# A nanobody against a DUF2007 domain-containing protein

Target, a DUF2007 domain-containing protein from Candidatus Anoxychlamydiales bacterium: MSEIVCIKIFIDKLKAEICKDYLSKEGIVSYLNSDDCGGLEPQMAIHGVKLMVNEEDSKRALALISDLETN

Starting nanobody: QVQLQESGGGLVQAGGSLRLSCAASGRTSSLFAVGWFRQAPGKEREFVATVFLEVDMTVYADFVKGRFTLSRDNAKNMVYLQMNSLKPEDTAVYYCGAKDEGIYSTREGYYDYWGQGTQVTVSS

A model of the two together, with the target as the first chain:
């Protein structure tokens, strides 16, 4: 079964949307939340805009985000 | 690749304080998170506190309720857990855990490096 995991936290919602759009363009479904990562990490509920992906996509999504920030 | 060593455990009376230390060595520049977990006999290892290094954000378990403070000394690759107002239910082996994959999680399954643990015993 696939879980949803948080791979990035943003203060700036615009930057979060840019990342989400980039992942979508690369074929990765992602989600933006400001809560406890959809109820999965209650200790995280007060921290930033969270970019989340299915766990099976997490390694690829992390690599893509790293490339975006470098380029 | 990364080695972790805990210290600072011991026997303390309820209401007392201890400071745990976690020394990291090896390829520490790649670490994404360093945190503390604990395990009482016959129980599952449970989250206590962690810091996500990219954003310098510390997260605590609800049971901490301000009693524990996580801090760090980046120059020495040290992470500390100051434990105040200790209770008998805090008795456990405390483990330092770390991860280099960039997933924001407090669940133990996402931590890849572990120390051998330090015993904390709180007497009533």
């Amino acid at each position: 079964m696939s879980e949803i995991v948080c791979i990035k936290i943003f203060i700036d919602k615009l930057k979060a949307e840019i990342c989400k759009d980039y992942l979508s363009k690369e074929g990765i479904v992602s989600y933006l939340n400001s809560d406890d990562c959809g109820g999965l990490e209650p200790q995280m509920a007060i921290h930033g805009v969270k970019l989340m992906v299915n766990e099976e996509d997490s390694k690829r999504a992390l690599a893509l985000i790293s490339d975006l920030e470098t380029n | 690749q990364v080695q972790l060593q805990e210290s600072g455990g011991g026997l303390v009376q309820a209401g007392g304080s201890l400071r745990l230390s976690c020394a990291a060595s090896g390829r520490t520049s790649s670490l994404f998170a360093v945190g503390w977990f604990r395990q009482a006999p016959g129980k599952e290892r449970e989250f206590v506190a962690t810091v996500f290094l990219e954003v310098d954000m510390t997260v605590y378990a609800d049971f901490v309720k301000g009693r524990f403070t996580l801090s760090r000394d980046n120059a020495k690759n040290m992470v500390y857990l100051q434990m105040n107002s200790l209770k008998p239910e805090d008795t456990a082996v405390y483990y330092c855990g770390a991860k280099d994959e960039g997933i924001y999680s407090t669940r133990e399954g996402y931590y890849d490096y572990w120390g051998q643990g330090t015993q904390v015993t709180v007497s009533s």

The site centres on the target's strand from Val5 to Ile9, which offers backbone hydrogen bonding, hydrophobic side chains and the charge of Lys8. Around it lie the acidic Glu3 and Glu55 and a loop carrying Glu41, Gln43 and Met44. The nanobody meets this surface mainly through CDR3 and CDR2. Numbering is sequential along each chain, with no antibody scheme applied.

All structures and outcomes here are computed, and no affinity is measured. Each mutant is compared with the working design, the best so far. Mutated residues always belong to the nanobody, and the partners they contact belong to the target.

## CDR3 along the strand and loop

Ser105 to His replaces a small CDR3 residue that hydrogen bonds to the target's Glu41. The mutation is predicted to impair binding, and the model cannot place the nanobody reliably. A histidine ring may be too bulky to make the close approach that serine does.

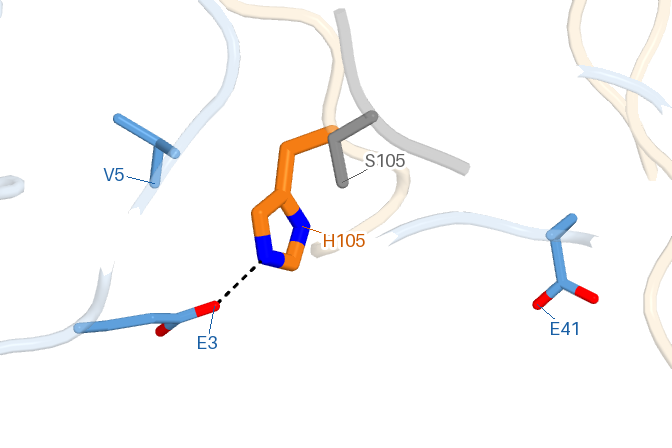
Ser105 to His near target Glu3, Val5 and Glu41, with the old side chain gray, the new one orange and target residues blue. In every panel, a dashed line is a polar contact in that particular model; the discussion ignores those that don't recur across predictions.

Thr106 to Ile comes with Asp112 to Ala. Thr106 hydrogen bonds to Glu41 through both backbone and side chain, while Asp112 has no lasting partner. Predicted binding is about level, and neither mutation is kept. Ile106 retains the backbone bond and rests against Glu41 and Gln43, perhaps offsetting the missing hydroxyl. Elsewhere, the nanobody's Phe47 loses Gln43, and its Tyr110 loses Glu3 and Val5.

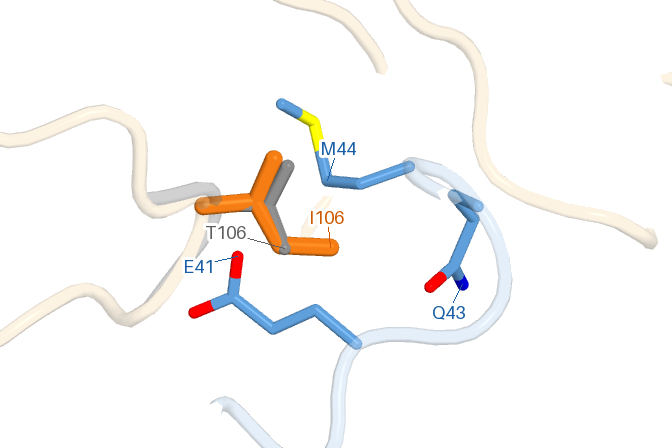
Thr106 to Ile beside target Glu41, Gln43 and Met44.

Gly102 to Glu is paired with Tyr110 to Ile. Gly102 grazes Cys6, Ile7 and Leu62, while Tyr110 hydrogen bonds to Glu3 and Glu55 and lies against Val5 and Glu55. The result is a large predicted loss, with no dependable pose. Either mutation could be responsible: glutamate brings bulk and charge near hydrophobic residues, and isoleucine's side chain cannot hydrogen bond to the target's acids.

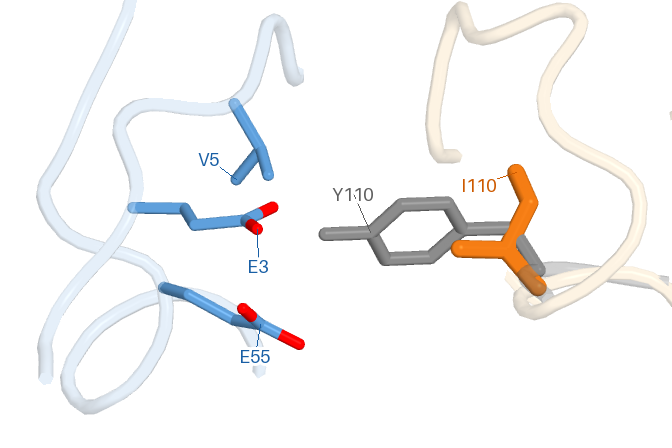
Tyr110 to Ile, overlaid on the earlier design's pose, with target Glu3, Val5 and Glu55.

Tyr104 to Asn alters a residue that pairs its backbone with Cys6 and covers Cys6 through Ile9, as well as Met44. This is predicted to impair binding severely, and the placement becomes uncertain. Asparagine could still offer the backbone bond, so the likely problem is a small polar side chain on a largely nonpolar patch.

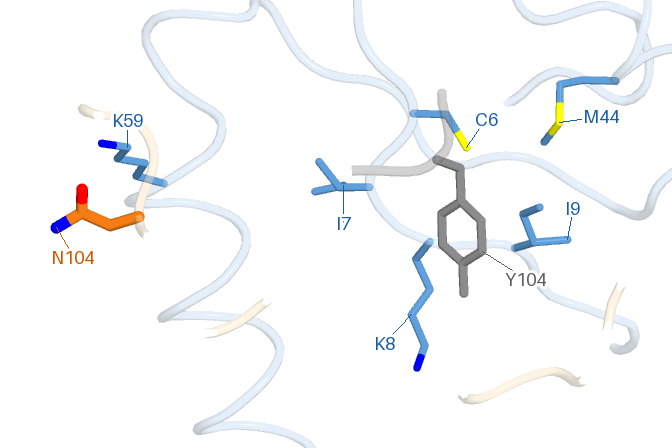
Tyr104 to Asn, overlaid on the earlier design's pose, with target Cys6 to Ile9 and Met44.

## CDR2 and the edges of the interface

Asp56 to Asn in CDR2 and Glu108 to Arg in CDR3 remove acids that have no consistent contact with the target. A large predicted loss follows, and no convincing complex forms in the model. The contacts do not explain it, but making the nanobody more positive is evidently not enough to suit an acidic site.

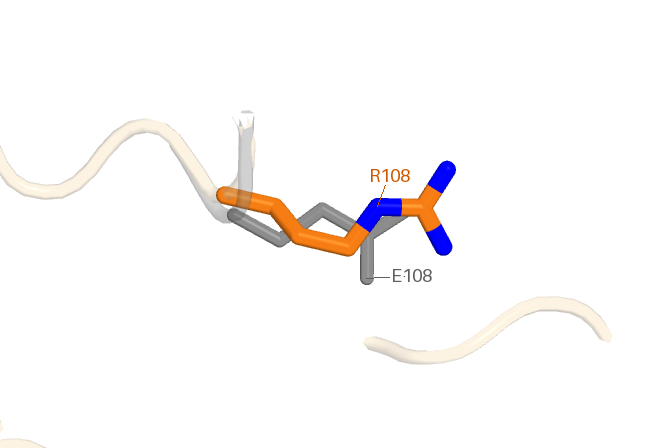
Glu108 to Arg, overlaid on the earlier design's pose, with no target residue near enough to draw.

Phe52 to Trp and Glu54 to Phe both change CDR2. Phe52 leans on Met44, and Glu54 forms a salt bridge with Lys8 while sitting near the like-charged Glu69. Together they are predicted to impair binding, leaving the pose unresolved. Giving up the salt bridge may cost more than relieving the repulsion returns, or the larger rings may not fit.

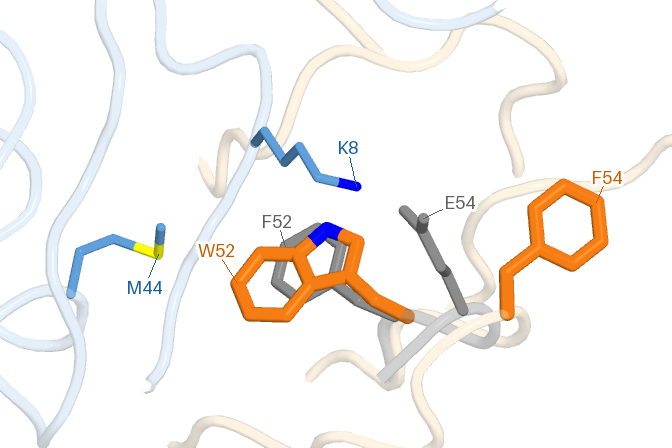
Phe52 to Trp and Glu54 to Phe, with target Lys8 and Met44.

Lys99 to Asn changes a position near the base of CDR3 that makes no stable target contact. It is predicted to improve binding, and the mutant becomes the working design. Asn99 has no partner either, and the nanobody's Tyr110 actually loses its packing against Val5 and Glu55. The contacts leave the gain unexplained, though an effect on loop shape is possible.

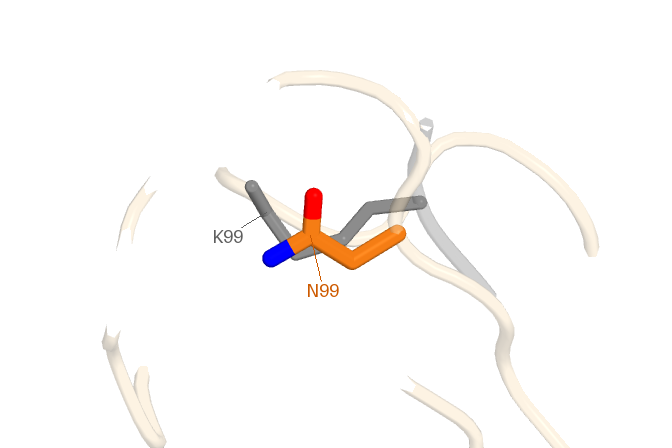
Lys99 to Asn, with no target residue within drawing range.

## CDR3 between the strand and the acidic patch

Tyr104 to Leu is combined with Asp112 to Asn. Tyr104 still bonds to the Cys6 backbone and covers Cys6 through Ile9, while Asp112 stays clear of the target. The predicted loss is large, and the model settles on no trustworthy pose. Leucine offers less surface than tyrosine, but this pair cannot show whether that is the cause.

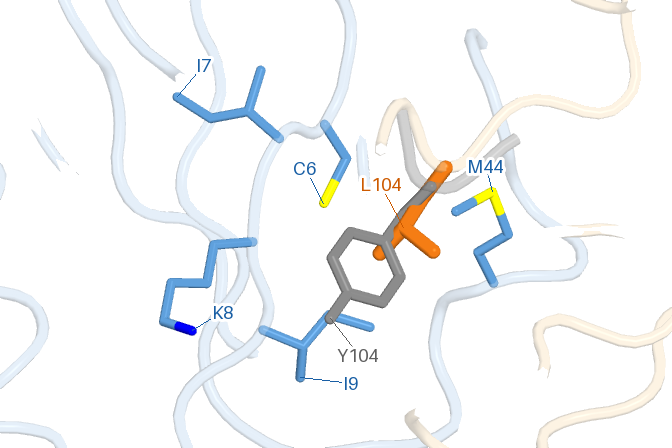
Tyr104 to Leu against target Cys6 to Ile9 and Met44.

Leu31 to Ile in CDR1 accompanies Gly109 to Arg in CDR3, and neither original residue holds a target contact. The pair brings a predicted gain, and both enter the working design. Arg109 forms salt bridges with Glu3 and Glu55, while Ile31 remains out of contact and the nanobody's Arg107 gives up its bridge to Glu41. A long, positive side chain reaching these acids is the likelier explanation, although neither mutation is tested alone.

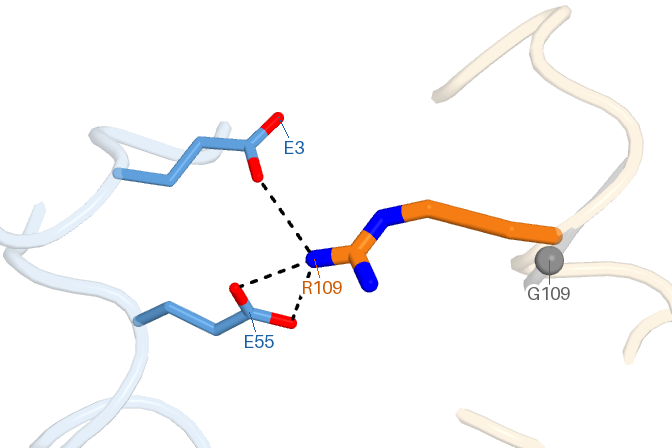
Gly109 to Arg with target Glu3 and Glu55.

Gly102 to Leu and Tyr104 to Trp enlarge both the glycine that brushes Cys6, Ile7 and Leu62 and the tyrosine lying along the strand. They are predicted to impair binding sharply. Leu102 packs against Leu62 and Trp104 keeps the tyrosine's contacts, but in CDR2, Glu54 loses its salt bridge to Lys8 and Met57 loses Ile9. The extra bulk in CDR3 may shift the nanobody enough to loosen its other loop.

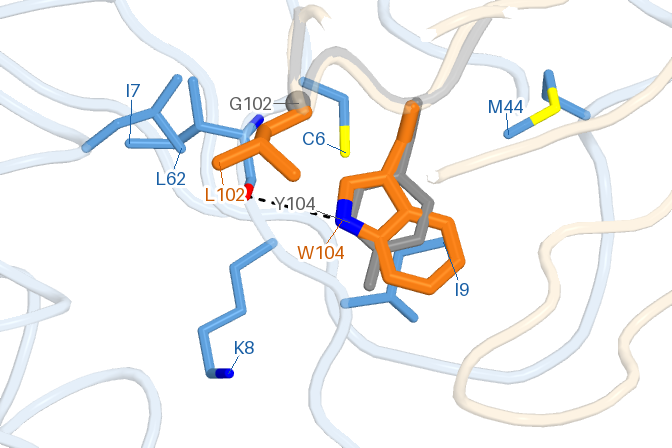
Tyr104 to Trp and Gly102 to Leu, with target Cys6 to Ile9, Met44 and Leu62.

Asn99 to Lys, a reversion at a noncontacting position, comes with Thr106 to Ile. Thr106 now hydrogen bonds to Glu41 and Gln43 and packs against Gln43 and Met44. The outcome is a predicted loss. Ile106 keeps the backbone bond and the packing but drops the side-chain hydrogen bonds, while the nanobody's Glu101 gains a salt bridge to Lys59 and its Tyr110 regains Val5. Since isoleucine was tolerated in an earlier pair, undoing the favorable Asn99 may account for much of the decline.

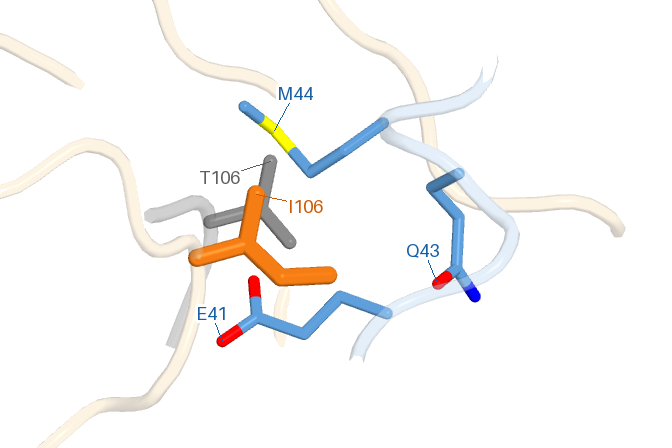
Thr106 to Ile with target Glu41, Gln43 and Met44.

Asp100 to Thr removes a CDR3 charge that has no regular partner on the target. Predicted binding is essentially unchanged, so Asp100 stays. Threonine makes no contact either, which fits the neutral result.

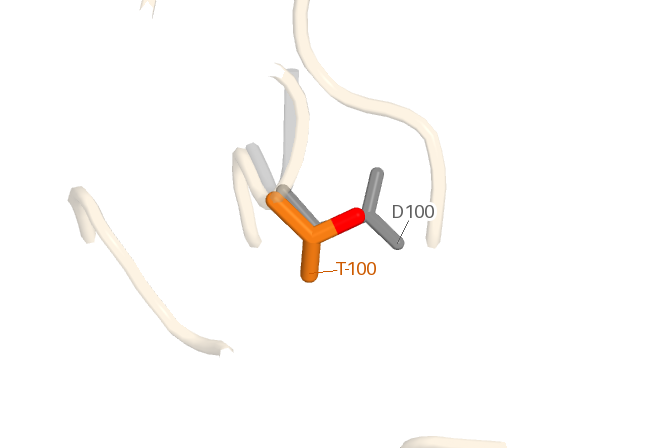
Asp100 to Thr, with no target residue close enough to show.

Asp112 to Asn, this time alone, neutralizes another acid outside the contact surface. The prediction hardly moves, and the mutation is set aside. Asn112 also stays off the target, so this charge appears dispensable in the current design.

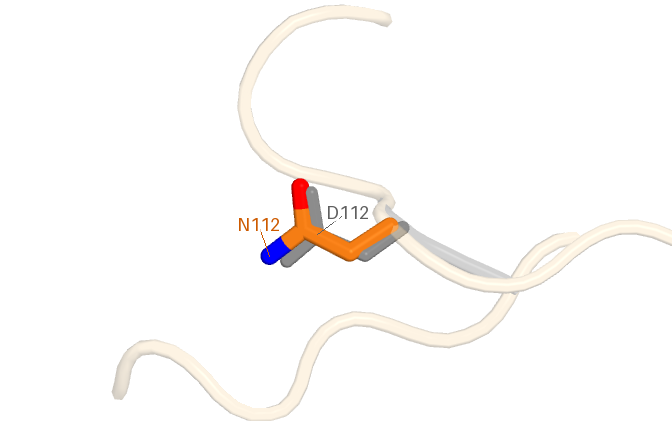
Asp112 to Asn, too far from the target for any of its residues to be drawn.

Tyr110 to Arg replaces a ring that now hydrogen bonds to Glu55 and rests against it. There is no clear predicted gain or loss, and tyrosine remains. Arg110 keeps the packing and forms salt bridges with Glu3 and Glu55, while the nanobody's Tyr104 picks up Met44. With Arg109 already serving those acids, another positive charge may only compensate for the tyrosine it replaces.

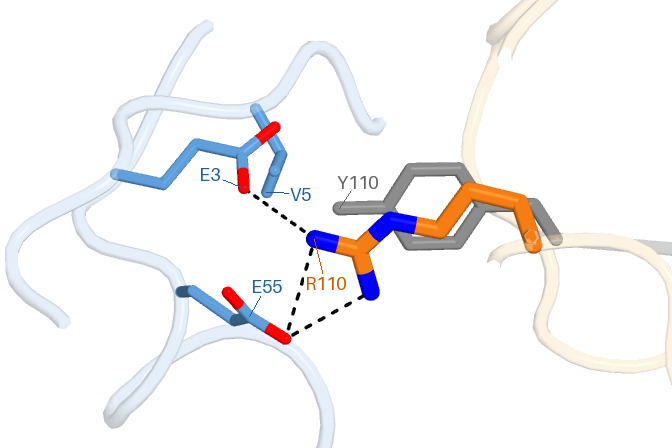
Tyr110 to Arg near target Glu3, Val5 and Glu55.

Tyr110 to Thr puts a shorter hydroxyl-bearing side chain at the same Glu55 contact. It is predicted to impair binding greatly. Thr110 makes no sustained contact with the target. Reach probably matters here, since tyrosine and arginine both span the gap to Glu55 and threonine does not.

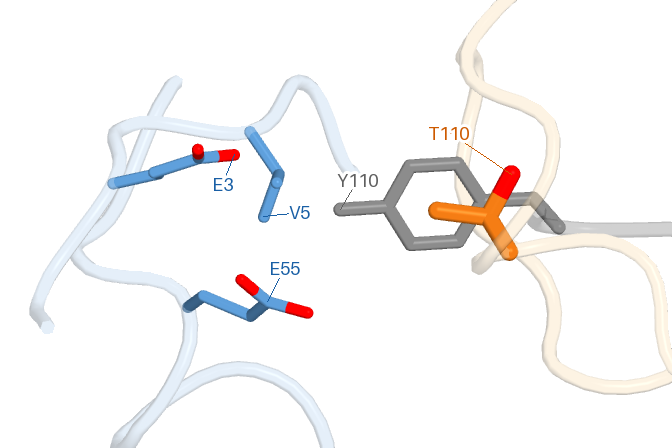
Tyr110 to Thr near target Glu3, Val5 and Glu55.

## Where CDR2 and CDR3 share the strand

Thr58 to Asp changes a CDR2 residue that only skims His47. Predicted binding stays much the same, and the working design keeps threonine. Asp58 forms no persistent contact, suggesting that the original touch contributes little.

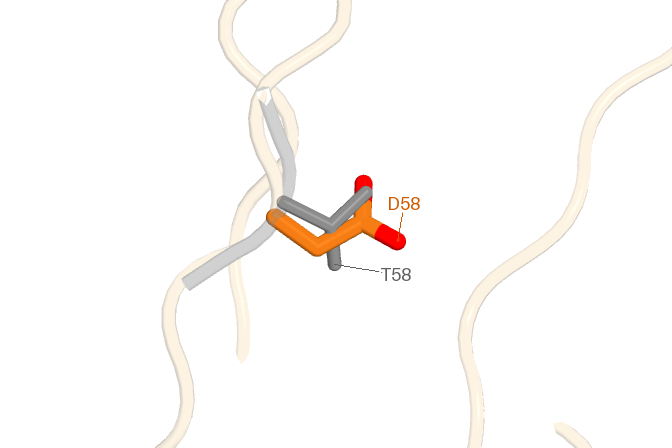
Thr58 to Asp, with no target residue near enough to appear.

Tyr104 to Val is joined by Arg107 to Tyr. Tyr104 lies along Cys6 through Ile9, and Arg107 forms a salt bridge with Glu3 and packs against Glu41. This mutant shows a large predicted loss and cannot be placed with confidence. Valine may be too short to cover the strand, and tyrosine at 107 cannot supply the salt bridge, but their effects cannot be separated.

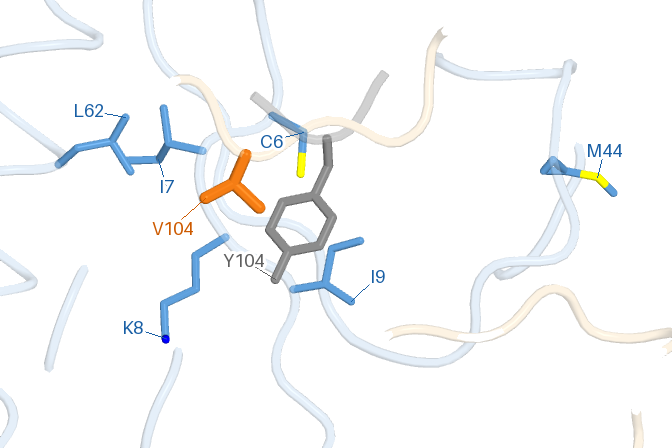
Tyr104 to Val with target Cys6 to Ile9, Met44 and Leu62.

Asp100 to Thr and Tyr104 to Leu are now tried together, changing the noncontacting acid and the tyrosine on Cys6 through Ile9. The combination is predicted to improve binding and becomes the working design. Leu104 preserves the backbone bond and strand packing, while Thr100 stays out of contact. The nanobody's Phe52 and Val55 now reach Ile9 and its Ile103 reaches Ser58, although its Val59 loses Met44.

Thr100 alone was neutral, which points to leucine or the combination, perhaps because the smaller side chain lets CDR2 close on Ile9. Yet leucine fared badly alongside Asn112, before Ile31 and Arg109 were present, so any benefit seems to depend on the surrounding sequence.

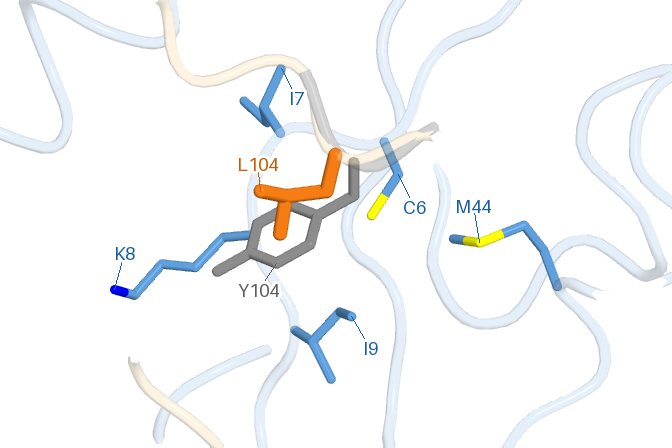
Tyr104 to Leu along target Cys6 to Ile9, with Met44 also drawn.

Phe52 to Leu and Leu104 to Phe exchange an aromatic and an aliphatic side chain. Phe52 touches Ile9 and Met44, and Leu104 holds the strand from Cys6 to Ile9. The swap gives a large predicted loss, with no well-defined pose, and is dropped. Both positions remain hydrophobic, so the shape at one or both probably matters.

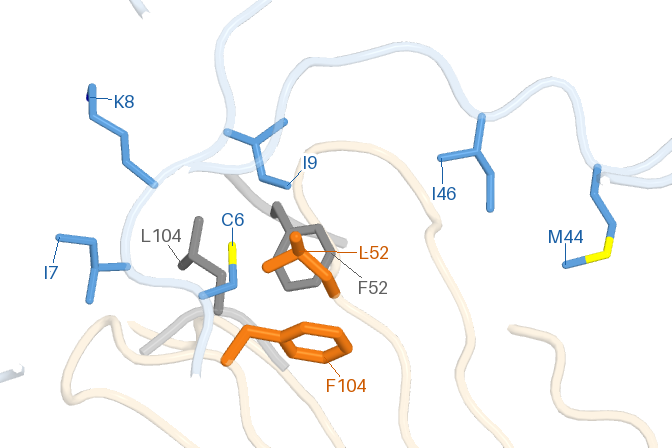
Leu104 to Phe and Phe52 to Leu, with target Cys6 to Ile9, Met44 and Ile46.

## The complete interface

The best design carries Leu31 to Ile, Lys99 to Asn, Asp100 to Thr, Tyr104 to Leu and Gly109 to Arg. It is predicted to bind far better than the starting nanobody, though its modelled interface is only moderately confident.

Its sequence: QVQLQESGGGLVQAGGSLRLSCAASGRTSSIFAVGWFRQAPGKEREFVATVFLEVDMTVYADFVKGRFTLSRDNAKNMVYLQMNSLKPEDTAVYYCGANTEGILSTRERYYDYWGQGTQVTVSS

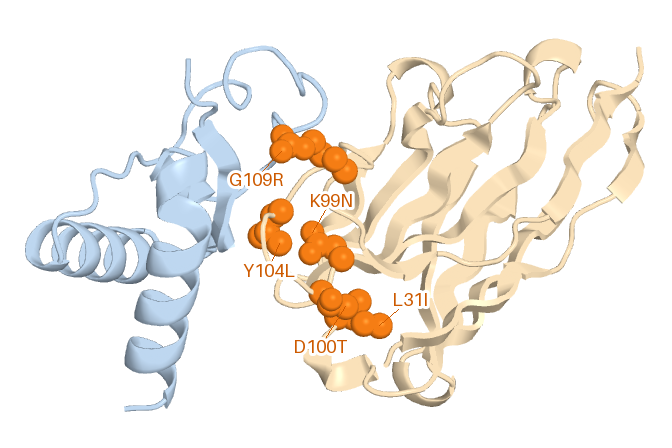
The whole complex, with the target pale blue, the nanobody pale orange and side chains that differ from the start as orange spheres.

On the target's strand, the predictions favor a backbone bond to Cys6 and a well-fitted hydrophobic side chain at nanobody position 104. Leucine serves best in this sequence, and tyrosine also works. Asparagine is disfavored, while valine, phenylalanine and tryptophan appear only in losing pairs. Beside it, the best design keeps Gly102 small, packs Phe52, Val55 and Met57 against target Ile9, and pairs Glu54 with target Lys8.

At the target's Glu3 and Glu55, the predictions favor long side chains that donate hydrogen bonds: arginine at nanobody positions 107 and 109, and tyrosine or arginine at 110. The target's Glu41 and Gln43 are well served by the nanobody's small hydroxyl-bearing Ser105 and Thr106, although 106 seems more tolerant. Asn99 is favored despite making no contact.

The predictions argue against added bulk at nanobody positions 102 and 105, a short side chain at 110, and replacing Asp56 and Glu108 together. Positive charge looks most useful where it reaches a target acid that still lacks a strong partner.